Interviewer: The target is a DUF1376 domain-containing protein from Oxalobacteraceae.

Target sequence: MVATRKKKADIWMPLYVSDYLAATMHLSAEQHGAYLLLLMVAWKSEGRLPNDPVQLQAISRLNPVRWKANEAALKAFFFVTSEYWINNRLREELAKANRITEAKARSGRKGAAARWQIDGERMPN

Starting minibinder: SRNEEMEEFLAQYTEAQLRRILREKEDMLAEARKDPGSPPTRALIRVLETHISAVRAVLRKLAQ

This is the structural model for those sequences.
């Protein structure tokens, strides 16, 4: 978290109910709970989570046994590198939120987070 | 009737949304099938197959 900028991510996160429900129809209630916790922390962390099982277990509130049972289903929603679990849809939404904040701050900058182009041209919805 | 309820729920989505969802679930399924040895991965495969079938059924109805 950048100390010099207020982050709306500490206050709210956009969740498009219809999109979420359609995309997660295959998840159990336990998996939904874990996924929502992962999403909220990623939202506060620039759209990414550490690729560290101990931290991910703490974030998702799953003990090691439950983490192992559910990791496959949760990991499937992320692009995983050696350092991070990255949620591209969330990064797009975060970029939109940052663009609004910077516009209100009258910084004169075009959207600071610029739409991420590395994962294609999909709309946030 | 659960299949019908699932398809009815999905019918509210646009064709573009359904195709994106289908592609994402198909990618998840293909990845899971590369190493299906664990019970959690096999369970994931089963639920993905079920939900992909429902999405495909709705897409077929939209094409009619």
């Amino acid at each position: 978290m950048v100390a010099t900028r207020k982050k709306k991510a500490d206050i709210w996160m956009p969740l498009y109910v219809s999109d979420y429900l359609a995309a997660t129809m295959h998840l159990s209630a336990e998996q939904h709970g874990a996924y929502l916790l992962l999403l909220m922390v990623a939202w506060k962390s620039e759209g990414r989570l550490p690729n560290d099982p101990v931290q991910l277990q703490a974030i998702s509130r799953l003990n090691p046994v439950r983490w192992k049972a559910n990791e496959a289903a949760l990991k499937a929603f992320f692009f995983v590198t050696s350092e991070y679990w990255i949620n591209n849809r969330l990064r797009e939404e975060l970029a939109k939120a940052n663009r609004i904040t910077e516009a209100k701050a009258r910084s004169g900058r075009k959207g600071a987070a610029a739409r991420w182009q590395i994962d294609g041209e999909r709309m946030p919805n | 009737s659960r299949n019908e309820e699932m398809e009815e729920f999905l019918a509210q989505y646009t064709e573009a949304q359904l195709r994106r969802i289908l592609r994402e679930k198909e990618d998840m399924l293909a990845e899971a099938r590369k190493d299906p040895g664990s019970p959690p991965t096999r369970a994931l495969i089963r639920v993905l197959e079920t939900h992909i079938s429902a999405v495909r059924a709705v897409l077929r109805k939209l094409a009619q």

Designer: All the structures and binding effects here are computed, not measured.

Interviewer: What's the verdict on the first step, the binder mutations F9G, K25F and P40R?

Designer: Unfavourable, with weaker predicted binding. Originally, F9 rests against the target's L21 and M25, K25 hydrogen-bonds to its A23 backbone and H26, and P40 meets its A69. Glycine removes the side chain at 9, and phenylalanine cannot make lysine's hydrogen bonds. The variant has no reliable placement, though, and no single mutation can be blamed.

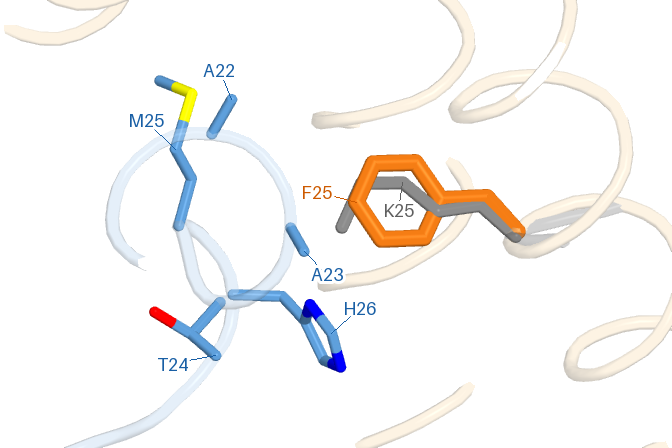
K25F overlaid on the earlier pose near target A22 to H26, with the old side chain gray, the new one orange and target residues blue. Dashes in these pictures mark polar contacts in a single prediction; some don't hold up in repeat predictions, and the text doesn't count them.

Interviewer: If the binder carried P40K, L44F and V47I, would binding get stronger?

Designer: No, it is predicted to weaken. These third-helix positions originally cover the target's A69, A72, A73 and H26. All three replacements are larger and may crowd that surface, but the modelled complex is too uncertain to tell.

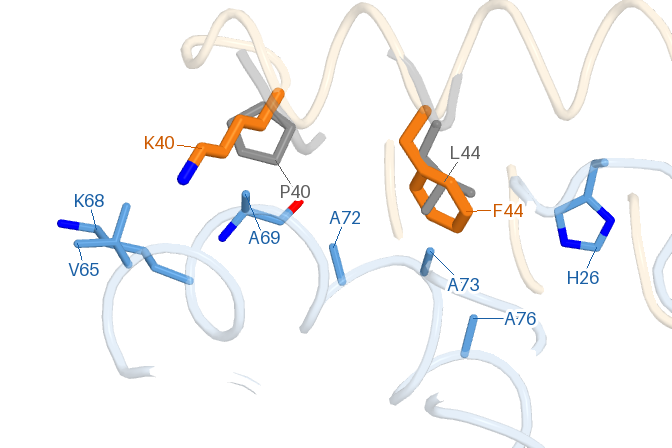
L44F and P40K overlaid on the earlier pose near target A69, A72 and A73.

Interviewer: Could F9A, I21K and K25R weaken the interaction?

Designer: Yes, the prediction is weaker, with no dependable pose. F9A removes the ring lying on target L21 and M25, I21K puts a charge where isoleucine meets target A22, and K25R reshapes a hydrogen-bond donor. Any could contribute, and the starting design stays.

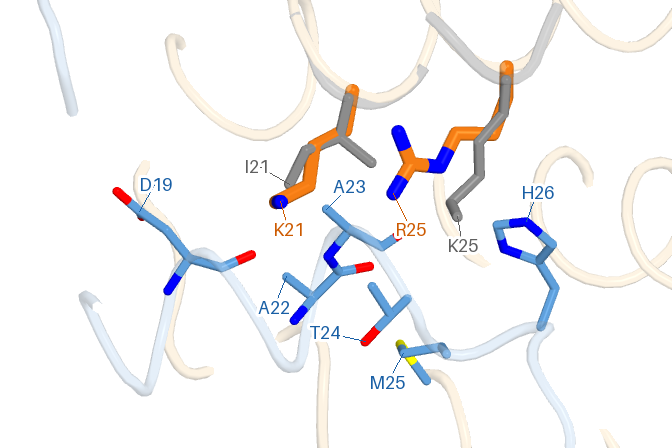
K25R and I21K overlaid on the earlier pose near target A22, A23 and H26.

Interviewer: What's the verdict on Q17M with V55F?

Designer: Favourable: predicted binding improves. In the second helix, Q17 only grazes target D19, whereas methionine lies against both S18 and D19. In the third, F55 just reaches target A22, where valine has no lasting contact. The binder's I21 also gains target A23. Broader nonpolar contact may explain the gain, and both mutations enter the best design so far.

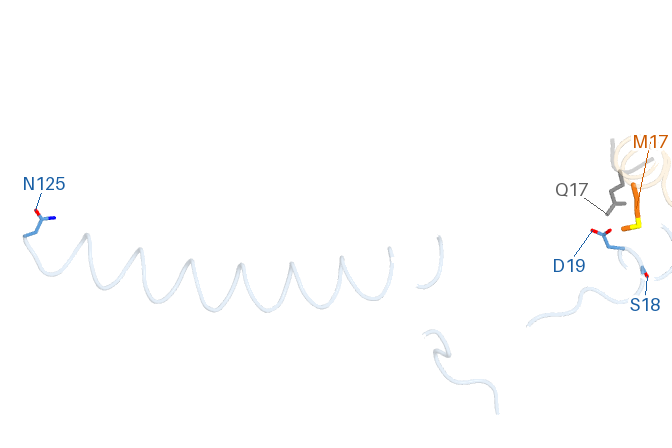
Q17M beside target S18 and D19.

Interviewer: Would adding R2Q, Q12D and M17Q strengthen binding?

Designer: Yes, it is expected to get stronger. Positions 2 and 12 have no lasting target contact before or after, and the restored Q17 only brushes target S18 and D19. The binder's F9 gains target A22 and I21 gains D19, while L10 loses target M25. Binder K25 trades its hydrogen bonds for one to the target's A22 backbone. These shifts don't clearly explain the improvement. This becomes the best design so far, keeping F55.

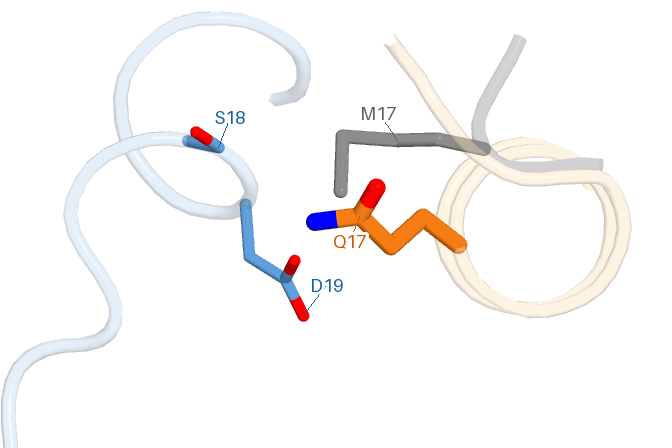
M17Q beside target S18 and D19.

Interviewer: Could I21F with T41W weaken the interaction?

Designer: Yes, it likely weakens it greatly. Binder I21 sits against target D19, A22 and A23, while T41 skims target A72. Two large rings may not fit there, though the variant's placement is unreliable.

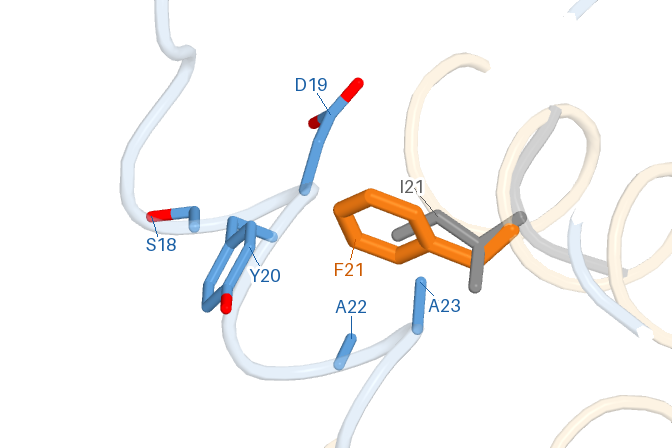
I21F overlaid on the earlier pose near target D19, A22 and A23.

Interviewer: And the verdict on Q17N alone?

Designer: Very unfavourable, with much weaker predicted binding and no trustworthy pose. Asparagine keeps the amide but is one carbon shorter. Glutamine's light touch on target S18 and D19 doesn't explain so large a drop.

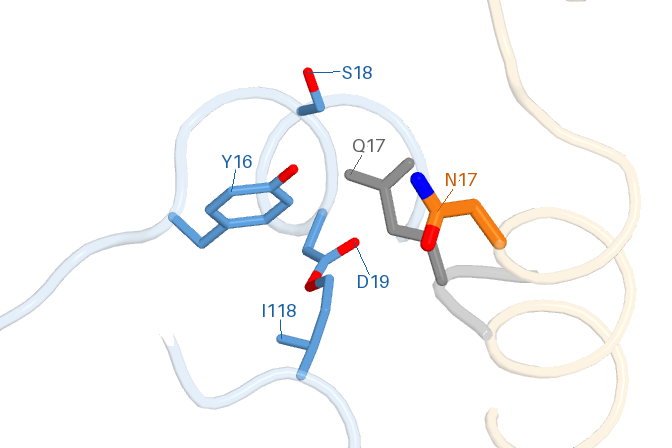
Q17N near target S18 and D19.

Interviewer: If the binder carried F9M and M28Q, would it bind more strongly?

Designer: No, predicted binding weakens sharply. In the first helix, M9 keeps target M25 but loses the ring's contacts with L21 and A22. Q28 still meets target A76 and F77, but offers those nonpolar residues a polar amide. Either could be costly.

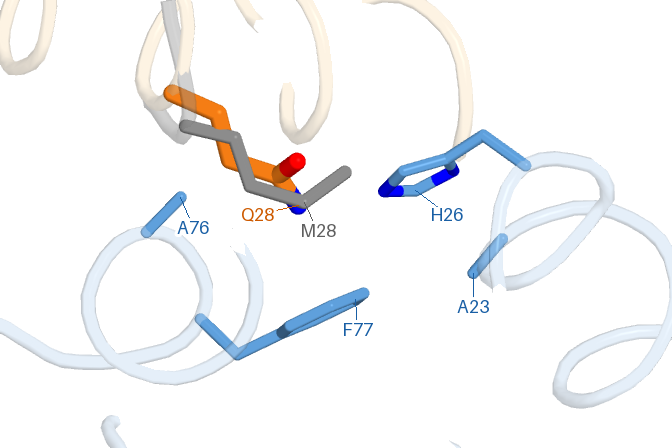
M28Q beside target A76 and F77.

Interviewer: Could K25M, K34V and H51Q weaken the interaction?

Designer: Yes, it is expected to be far weaker. Methionine cannot replace lysine's hydrogen bond to the target's A22 backbone. Binder H51 lies against target M25 and H26, while K34 only grazes target F79 and V80. With no settled pose, what replaces those contacts is unknown.

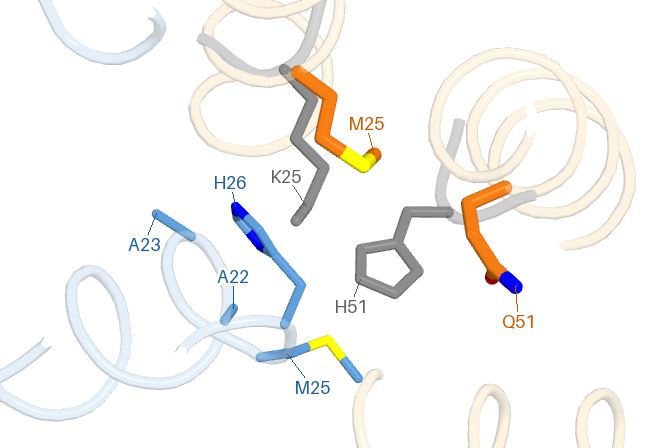
H51Q and K25M overlaid on the earlier pose near target A22, M25 and H26.

Interviewer: What's the verdict on K25N, E31K and K34R?

Designer: Strongly unfavourable for predicted binding. The shorter N25 loses the bond to the target's A22 backbone and merely brushes A23. Position 31 trades packing on target A76 and V80 for a hydrogen bond to the F78 backbone, and R34 has no lasting contact. Binder L10, P40 and L44 gain some packing, apparently too little to compensate.

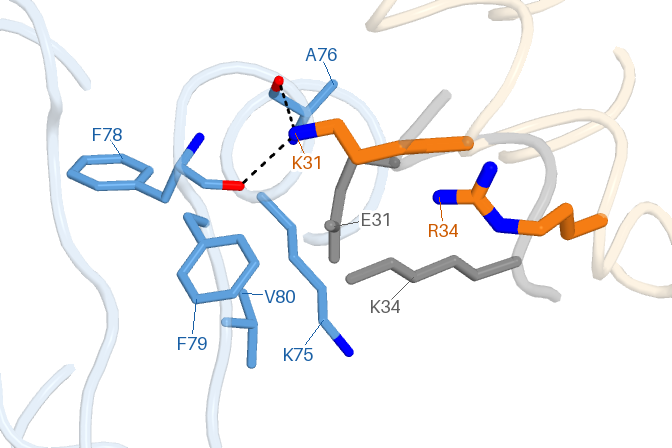
E31K and K34R near target A76, F78, F79 and V80.

Interviewer: Would F9Y, L10A and L44I make binding stronger?

Designer: No, it should weaken greatly, and the placement becomes uncertain. Tyrosine adds a hydroxyl to the ring touching target L21, A22 and M25. Binder L10 only skims target A22, as L44 does H26, A72, A73 and A76. Both helical leucines might also support the binder's fold.

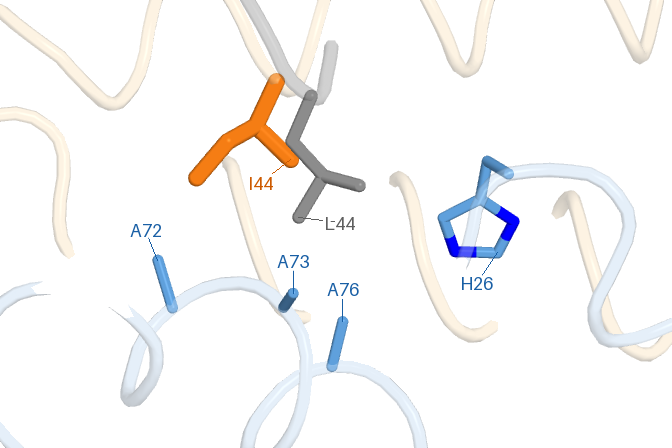
L44I overlaid on the earlier pose near target H26, A72, A73 and A76.

Interviewer: Could M28F by itself weaken the interaction?

Designer: Yes, severely, in the prediction. Methionine fits against target A76 and F77, whereas the phenylalanine variant finds no convincing pose. Being hydrophobic seems insufficient here, and a slim, flexible chain may matter too.

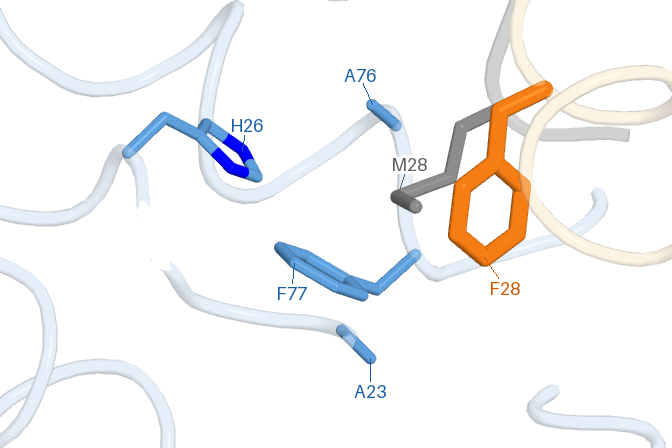
M28F near target A76 and F77.

Interviewer: What's the verdict on V47I alone?

Designer: Neutral. Predicted binding is about the same. Both side chains rest on target H26, so the extra carbon seems tolerated without adding anything. V47 stays.

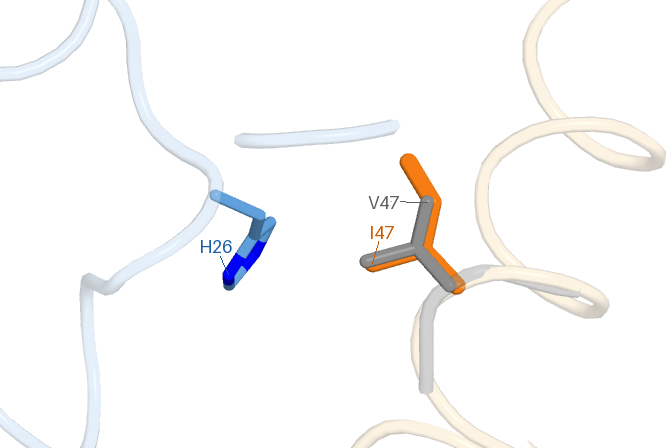
V47I beside target H26.

Interviewer: If the binder carried E24K, P40Q and F55V, would binding get stronger?

Designer: No, it is predicted to become much weaker, with no clear pose. Binder E24 forms a salt bridge with target R89, which lysine would be expected to repel. F55V also removes the ring skimming target A22 and M25, while P40 has no lasting contact to lose. The charge reversal is a suspect, but it isn't isolated.

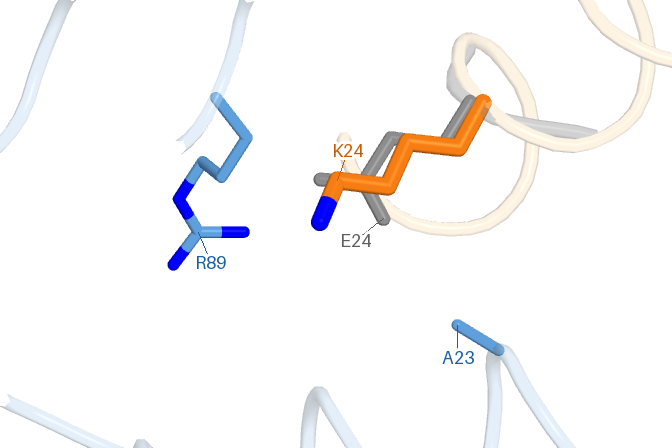
E24K overlaid on the earlier pose near target A23 and R89.

Interviewer: Could I21M weaken the interaction?

Designer: Yes, it likely weakens it a great deal, leaving the pose in doubt. Isoleucine's compact, branched shape may suit target D19, A22 and A23 better than a longer chain. That also fits the lysine and phenylalanine results, although those involve other mutations.

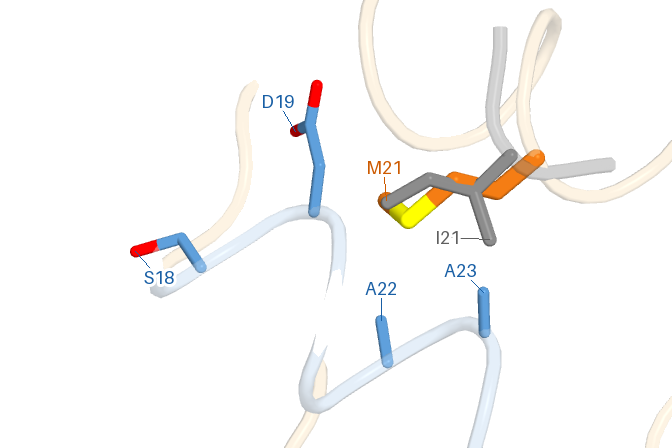
I21M near target D19, A22 and A23.

Interviewer: What's the verdict on F9Y, Y13F and E31A?

Designer: Unfavourable, with far weaker predicted binding and no reliable placement. Y13, in a binder loop, packs against target S18 and A22 and hydrogen-bonds to the S18 backbone. Phenylalanine lacks its hydroxyl. Meanwhile, F9Y adds polarity beside target L21 and M25, and E31A shortens a chain touching target A76 and V80. Their effects can't be separated.

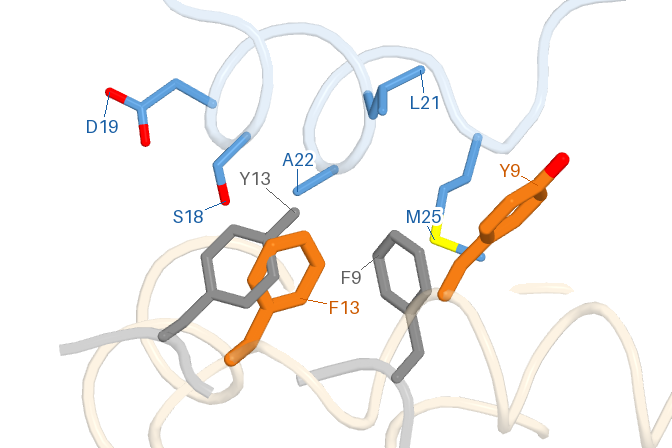
Y13F and F9Y near target S18, L21, A22 and M25.

Interviewer: Would Q17R strengthen binding?

Designer: No, predicted binding weakens instead. Arginine packs against target S18 and D19 and forms a salt bridge with D19, where glutamine makes only light contact. Yet binder E31 loses target A76. The contacts don't fully explain this, and a new salt bridge is no guarantee of improvement.

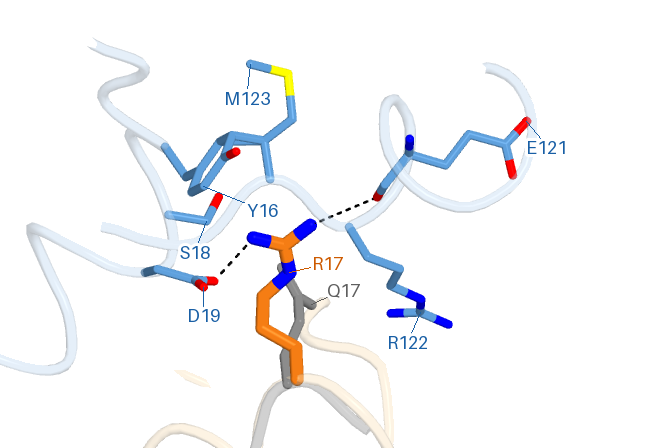
Q17R beside target S18 and D19.

Interviewer: Could Y13N with E31D weaken the interaction?

Designer: Yes, it likely does. N13 keeps the packing and backbone hydrogen bond at target S18 but loses A22, and D31 no longer reaches target A76 or V80. Binder F9 loses target A22 too. The shorter chains seem to give up more than new contacts from binder L10, K25 and L44 recover.

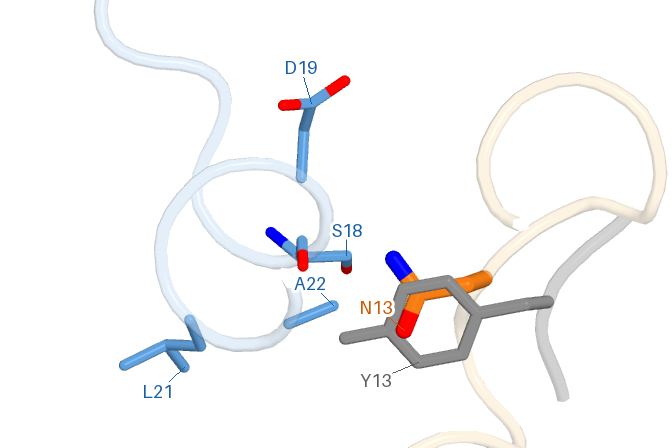
Y13N near target S18 and A22.

Interviewer: What's the verdict on H51N?

Designer: Favourable: predicted binding improves, and the mutation is kept. Asparagine meets target M25 and H26, as histidine does. Binder L10 regains target M25, and K25 gains packing and a backbone hydrogen bond at target A23. Binder F9, I21 and E31 lose target A22, D19 and A76, respectively. The smaller side chain may let the helices settle differently.

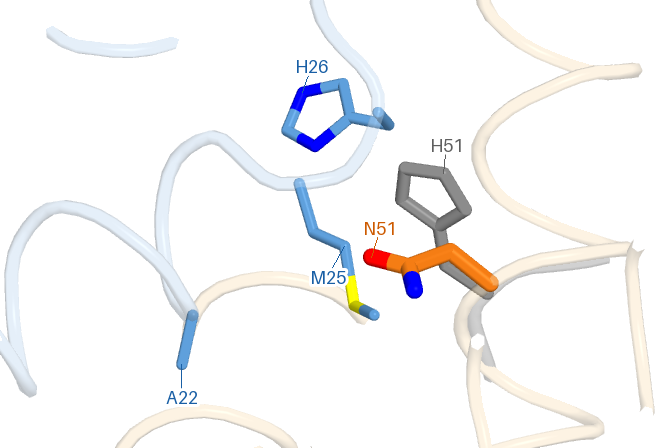
H51N beside target A22, M25 and H26, with the old binder overlaid on the new pose.

Interviewer: Which design is best overall?

Designer: That one, carrying R2Q, Q12D, H51N and V55F. Its modelled interface is confident, and its predicted binding is far better than the starting design's.

Final sequence: SQNEEMEEFLADYTEAQLRRILREKEDMLAEARKDPGSPPTRALIRVLETNISAFRAVLRKLAQ

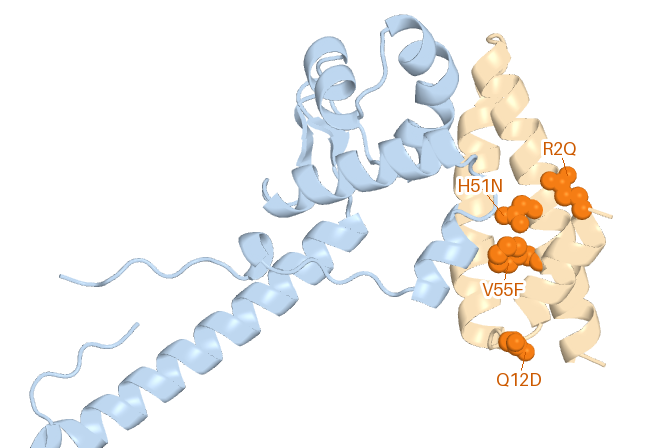
The final complex, with the target pale blue, the binder pale orange and side chains differing from the start as orange spheres.

Interviewer: What does this target want from a binder?

Designer: The predictions favor nonpolar cover for the target's L21, A22, A23 and M25, supplied by binder M6, F9, L10, I21 and F55. Binder V47, L48 and a small polar N51 surround target H26. Flexible M28 covers target A76 and F77, while P40 and L44 lie against target A69, A72 and A73.

Hydrogen bonds complete the fit: binder Y13 to the target's S18 backbone, and K25 to its A22 and A23 backbones and H26. Target D19 takes a hydrogen bond from binder Q17 and a salt bridge from R20, although R20 also sits near the like-charged target R89.

The clearest binder changes to avoid are asparagine or arginine at 17, methionine at 21 and phenylalanine at 28, each predicted to weaken binding on its own. Replacing F9, Y13 or K25, or reversing the charge of E24, also looks risky, though that evidence comes only from combined mutations.